Substitutions in a nanobody modelled against chorismate mutase

Target, chorismate mutase from Methanomicrobia (possibly a single domain): MSLEHIRMDIARVDDDIIRLLARRMELAELVLKEKKRLGLPINDDRQNALVLKRAMEKATELNVDTAAVREVFSILIRMSIDRQHEMSGEGNL

Starting nanobody, numbered sequentially: DVQLVESGGGLVQPGGSLRLSCAASESFIFFSPFAWYRQGPGEQRELVAVIFSLGRIKYADSVKGRFTISRDNAKNMVYLLMSNLRPEDTAVYYCNRGGDDPWGQGTQVTVSS

Predicted starting complex, target first:
Amino acid sequence: MSLEHIRMDIARVDDDIIRLLARRMELAELVLKEKKRLGLPINDDRQNALVLKRAMEKATELNVDTAAVREVFSILIRMSIDRQHEMSGEGNL
Amino acid sequence: DVQLVESGGGLVQPGGSLRLSCAASESFIFFSPFAWYRQGPGEQRELVAVIFSLGRIKYADSVKGRFTISRDNAKNMVYLLMSNLRPEDTAVYYCNRGGDDPWGQGTQVTVSS
Repeated sequence: MSLEHIRMDIARVDDDIIRLLARRMELAELVLKEKKRLGLPINDDRQNALVLKRAMEKATELNVDTAAVREVFSILIRMSIDRQHEMSGEGNL
Repeated sequence: DVQLVESGGGLVQPGGSLRLSCAASESFIFFSPFAWYRQGPGEQRELVAVIFSLGRIKYADSVKGRFTISRDNAKNMVYLLMSNLRPEDTAVYYCNRGGDDPWGQGTQVTVSS
């Protein structure tokens, strides 16, 4: 397989990653709707820790650098929580 | 539960400056946006400024250009630099993660000639 073909495959993987990020953000919005229905706070520090733990365990299973995966998921968690706060009106100034 | 402690308030003249500090009890707070609120006498608490966990910042129109929110994640600190203070900025100032935390005692800012 040529370098050009490998780079094309990487670009397709990158597209899939972005599509999954978009879906994850849609789910974060559904989580906000459910939190509002149940009267729960947006910030859930214990749940954030569980998400990170699960991601690092999966990274270990797939032989991917766990520290790197933790950083990626830290960003994903921050994206989700920031979005939920913005949608709740507390970021609407 | 995260505990938030506000400090740095005081009495200043119109046009003066103050820097408020918000100390958080734990480092895991960096996943959440932080905001400053204020409550004047007989008024409801109002949102003044927010800094999102990824760095986006928003201000209320009444303080835009005069107040600067910032964060130091390494020190578990959030700040509000207030410049060109006006009598209408007189209030108790609070920091919080969108109302999800217990409210602290706040810090009084009084702008008076």

All structures and effects on binding described here were computed, not measured.

1. The first mutant combined F31Y and P33D in CDR1. Phe31 had packed against target Asn48, Leu52, Ser74, Ile77 and Arg78, and Pro33 against target His85. Predicted affinity decreased sharply, and the starting sequence remained the working design. No reliable binding pose emerged. Burying a hydroxyl or bringing a carboxylate near target Asp82 may have been costly, but neither substitution was tested alone.

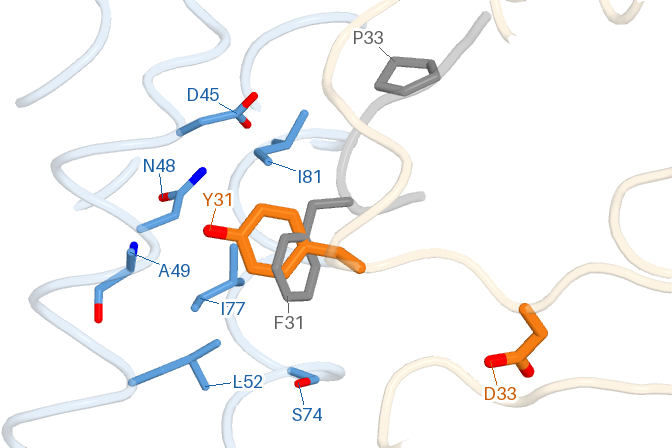
F31Y and P33D, with old side chains in gray, new ones in orange and target residues, including Asn48, Leu52 and Ile77, in blue. Each close-up shows one of several predicted models, with close polar atoms joined by dashes; the text counts only contacts that most of the models share.

2. L54R replaced a CDR2 leucine that lay against target Arg78 and Met79 and hydrogen-bonded through its backbone to target Asp82. The mutant underperformed in silico and was dropped. Arg54 added a salt bridge to Asp82 but no longer packed on Arg78, and binder Lys58 lost its salt bridge to target Glu86. Leucine probably suited the aliphatic stem of Arg78 better than another cation did.

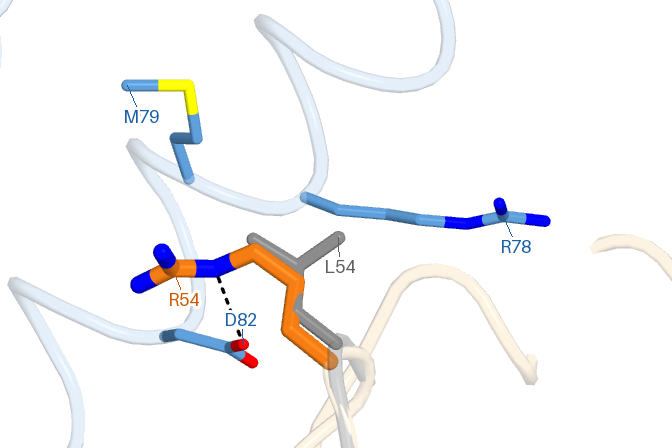
L54R with target Arg78, Met79 and Asp82.

3. P33V exchanged the proline resting on target His85. Predicted affinity increased, and the mutant became the working design. Val33 packed on both His85 and target Asp82, while binder Val50 reached target Glu90. A small, branched nonpolar side chain seemed to fit this helix face more closely.

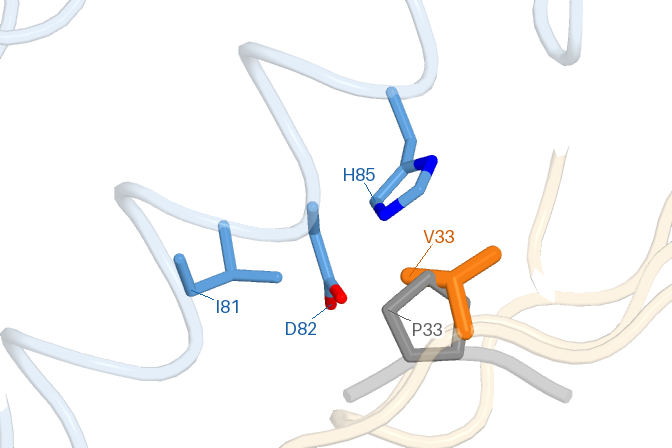
P33V with target Ile81, Asp82 and His85.

4. S53Y altered a CDR2 serine that packed on target Arg78 and hydrogen-bonded to its backbone and to target Asp82. A large decrease in predicted affinity followed, and serine was retained. Tyr53 kept the packing and a backbone bond to Asp82 but lost the side-chain hydrogen bonds. Binder Phe31 left target Ser74, Ile77 and Arg78 as binder Phe30 moved onto target Asn48, Leu52 and Ile77, suggesting that the bulky ring had displaced CDR1.

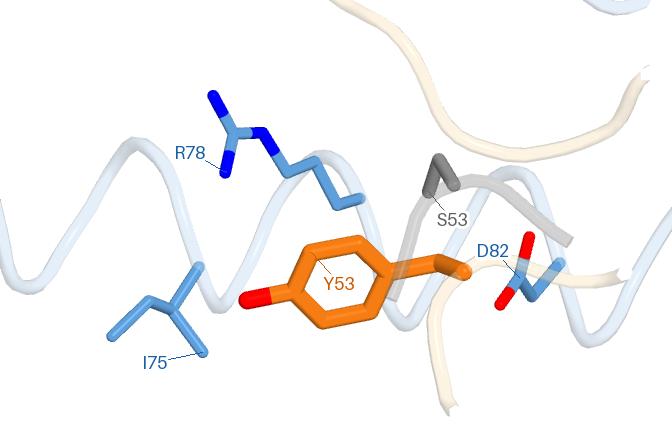
S53Y with target Ile75, Arg78 and Asp82.

5. F28K replaced a CDR1 ring that packed on target Asp45. Predicted affinity was essentially unchanged, and the substitution was not adopted. Lys28 also packed on Asp45, without forming a salt bridge, so this contact apparently did not require an aromatic residue.

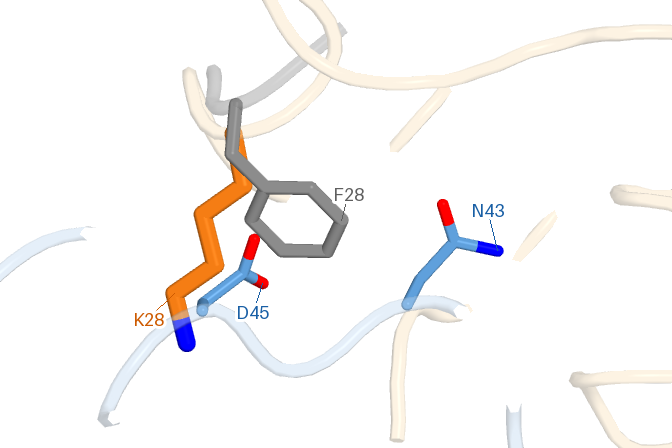
F28K with target Asn43 and Asp45.

6. S32E changed a CDR1 serine that, in the working design, only grazed target Asn43. This mutant underperformed in silico and was set aside. Glu32 hydrogen-bonded to Asn43 but sat close to target Asp45, and repulsion between the carboxylates probably outweighed the new bond.

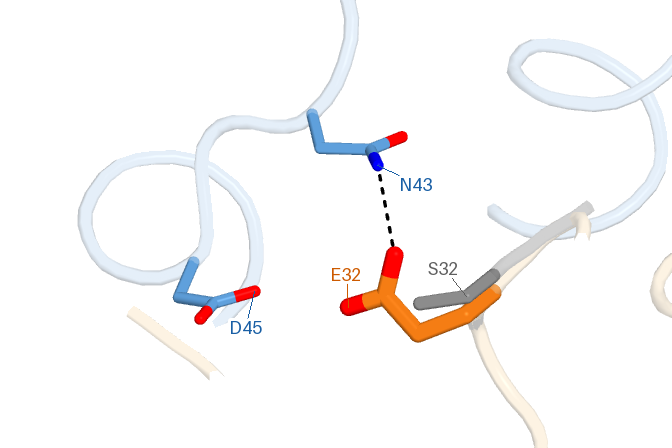
S32E with target Asn43 and Asp45.

7. G98L added a side chain in CDR3, where glycine had made little contact with target His85 and Glu90. The mutant outperformed the working design in silico and replaced it. Leu98 packed on target His85, Glu90 and Gly91, and the backbones of Leu98 and binder Gly99 hydrogen-bonded to target Asn43 and Glu90, respectively. Binder Leu47 and Val50 settled on Gly91, although Val33 lost its contact with target Asp82, and Tyr37 and Val50 lost theirs with Glu90. Leucine likely filled vacant space and steadied CDR3.

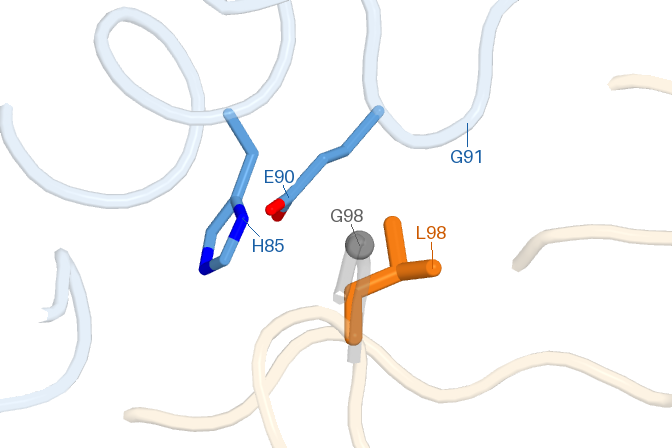
G98L with target His85, Glu90 and Gly91.

8. S53R replaced the serine bonded to target Asp82 and the backbone of target Arg78. Predicted affinity fell steeply, and the mutant was discarded. The model gave no dependable pose. Although arginine could in principle pair with Asp82, it was probably too long for the site, and it would bring positive charge beside Arg78.

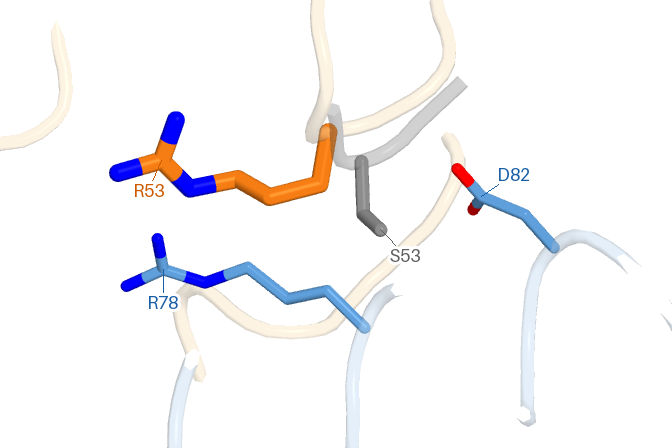
S53R with target Arg78 and Asp82.

9. F31L shrank the side chain covering target Asn48, Leu52, Ser74, Ile77 and Arg78. The mutant performed on a par with the working design in silico, and phenylalanine stayed. Leu31 preserved these contacts except for Leu52, while binder Gly99 lost its bond to target Glu90. An aliphatic hydrophobe evidently covered the patch adequately.

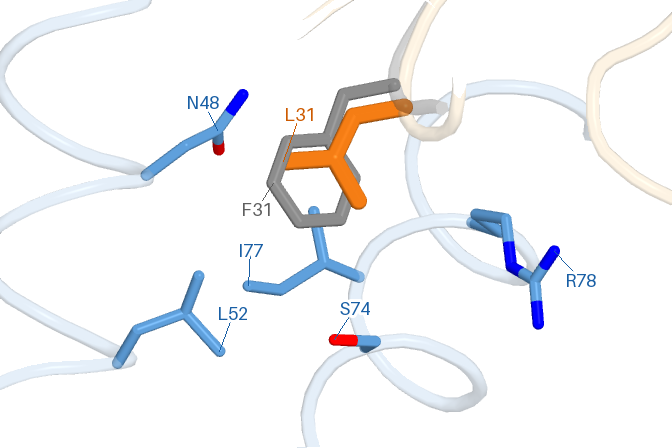
F31L with target Asn48, Leu52, Ser74, Ile77 and Arg78.

10. R97Y and G99F were introduced together in CDR3. Arg97 had packed on target Asn43 and formed a salt bridge with target Asp45, and the Gly99 backbone had bonded to target Glu90. The pair underperformed by a wide margin in silico and was rejected. Tyr97 made no stable contact, and Phe99 packed on Asn43 instead of bonding to Glu90. Binder Phe31 gained target Ile81, but binder Leu98 and Asp100 lost their hydrogen bonds to Asn43. CDR3 appeared to have lost its polar anchoring, though each substitution's share was unresolved.

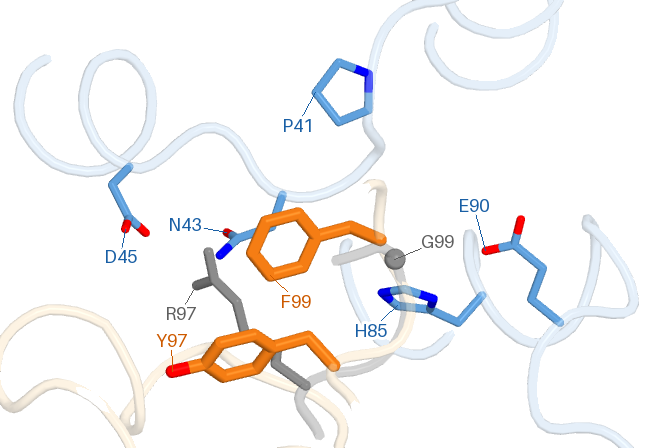
R97Y and G99F with target Asn43, Asp45 and Glu90.

11. K58R altered a CDR2 lysine that by now only brushed target Gly91, Asn92 and Leu93. Predicted affinity held steady, and lysine was kept. Arg58 formed a salt bridge with target Glu86 and a hydrogen bond with Asn92. The contacts did not explain the lack of benefit.

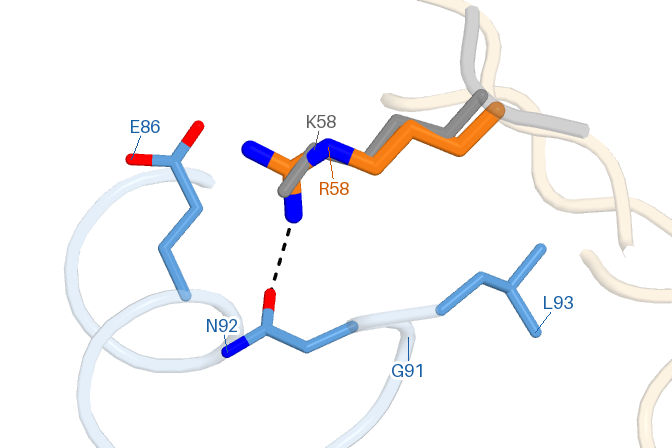
K58R with target Glu86, Gly91, Asn92 and Leu93.

12. F30R replaced a CDR1 phenylalanine in marginal contact with target Arg78. There was no appreciable change in predicted affinity, and the working design stood. Arg30 hydrogen-bonded to target Ser74 but approached target Arg70, so attraction and repulsion may have cancelled.

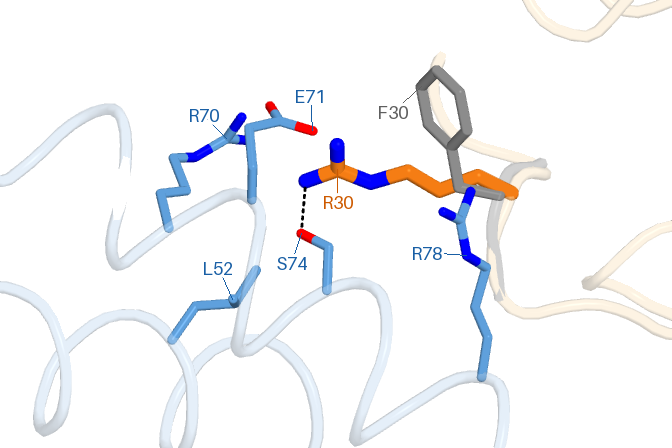
F30R with target Arg70, Ser74 and Arg78.

13. S53K placed lysine at the serine bridging target Arg78 and Asp82. The mutant greatly underperformed in silico and was not carried forward. No credible pose was obtained. Together with tyrosine and arginine, this suggested that the site had room only for a short side chain, with the serine hydroxyl well placed for hydrogen bonding.

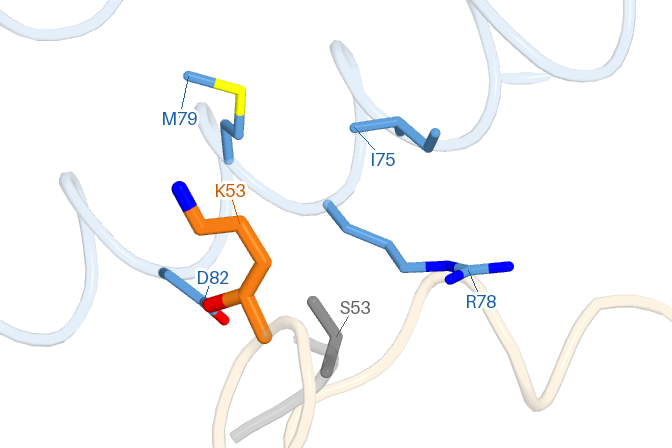
S53K with target Arg78, Met79 and Asp82.

14. R97L removed the arginine that lay on target Asn43 and paired with target Asp45. Predicted affinity decreased, so arginine was retained. Leu97 had no persistent contact, and the backbone bonds from binder Leu98 and Gly99 to the target disappeared. Binder Val50 also left target Gly91, while Phe31 gained target Ile81. The salt bridge may have helped hold the neighbouring CDR3 residues in place.

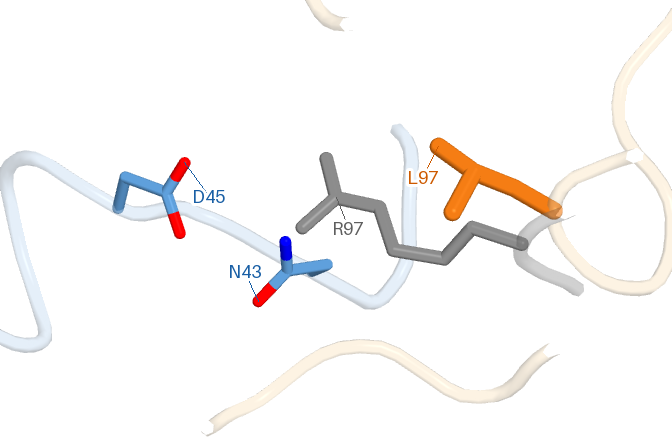
R97L with target Asn43 and Asp45.

15. F30V was combined with D101N. Phe30 had scarcely touched target Arg78, and Asp101 in CDR3 had no lasting target contact. Predicted affinity increased, and both substitutions entered the working design. Val30 packed on Arg78, whereas Asn101 still made no stable contact. Closer packing or the removal of a negative charge could have helped, but the two were not separated.

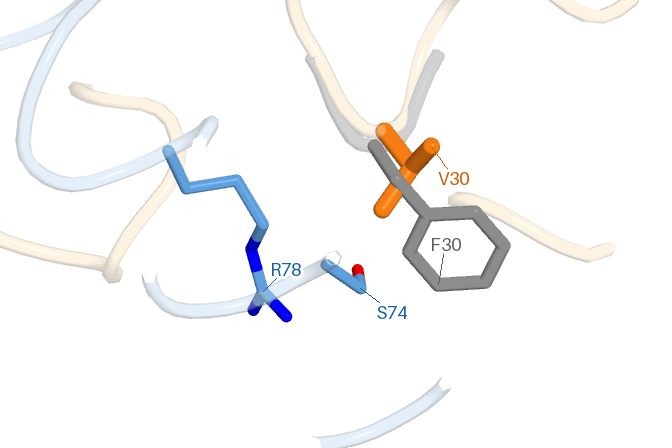
F30V with target Ser74 and Arg78.

16. R56E and L98H were made together. Arg56 in CDR2 had formed a salt bridge with target Glu86, while Leu98 had packed on target His85 and Glu90 and bonded through its backbone to target Asn43. The mutant underperformed in silico, and neither substitution was kept. Glu56 faced the like charge of Glu86, and His98 packed on and hydrogen-bonded to His85 but lost Glu90 and Asn43. Binder Gly99 and Asp100 also lost hydrogen bonds, with some new contacts forming elsewhere. Charge reversal and a rearranged CDR3 were both plausible causes.

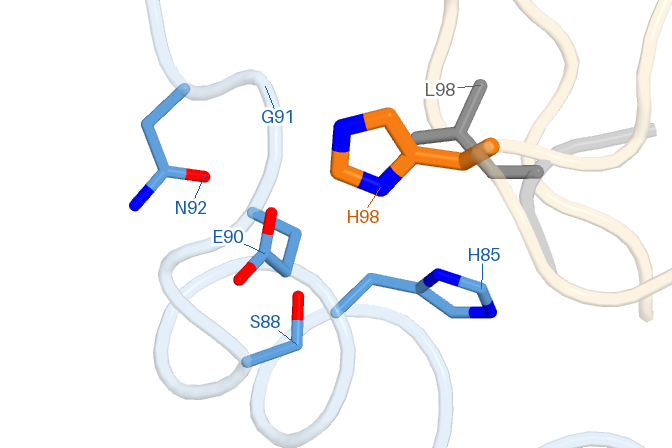
L98H with target His85, Glu90 and Gly91.

17. R97K conserved the charge of the arginine contacting target Asn43 and Asp45. Predicted affinity decreased, leaving the working design unchanged. Lys97 formed no salt bridge and barely reached Asn43. Binder Phe31 gained a backbone bond to Asn43, but Leu98 and Asp100 lost their bonds to it, and binder Glu26 approached Asp45 as Phe28 withdrew. As leucine had also underperformed, the reach and geometry of the guanidinium group seemed to matter beyond charge alone.

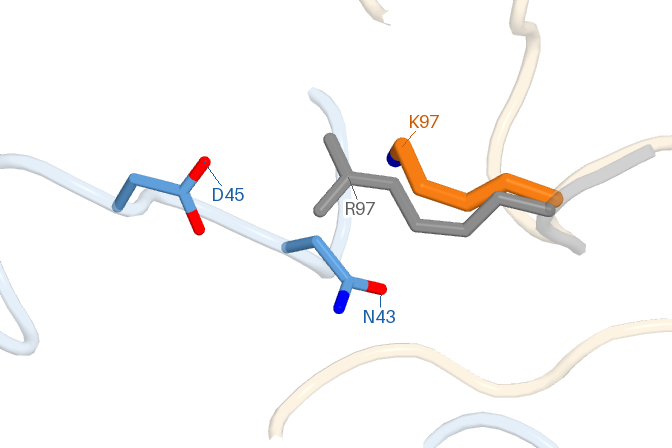
R97K with target Asn43 and Asp45.

The best design was mutant 15, carrying F30V, P33V, G98L and D101N. It far outperformed the starting nanobody in silico, and its interface was predicted with confidence.

Final sequence: DVQLVESGGGLVQPGGSLRLSCAASESFIVFSVFAWYRQGPGEQRELVAVIFSLGRIKYADSVKGRFTISRDNAKNMVYLLMSNLRPEDTAVYYCNRLGDNPWGQGTQVTVSS

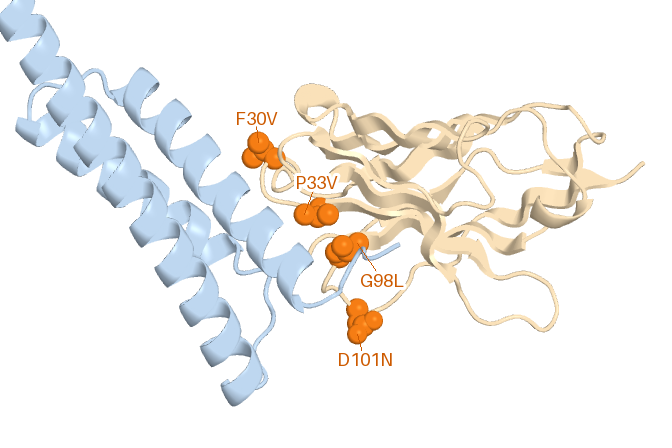
The final complex, with the target in pale blue, the nanobody in pale orange and side chains that differ from the start as orange spheres.

Against this target, the predictions favored polar anchors flanked by nonpolar packing. The anchors were binder Ser53, bonded to target Arg78 and Asp82, and binder Arg97, paired with target Asp45 beside the CDR3 hydrogen bonds to target Asn43. The preferred packing residues were Val33 and Leu98 at target His85, Leu54 on target Arg78 and Met79, and phenylalanine or leucine at binder position 31 near target Ile77. Arg56 complemented target Glu86, although it was never varied alone, and Val30 with Asn101 was favored as a pair. Binder positions 28, 30 and 58 tolerated the basic residues tried, without predicted gain. The predictions disfavored large side chains at binder position 53, arginine at 54, replacement of Arg97 even by lysine, and acidic residues beside target Asp45 or, less certainly, Glu86.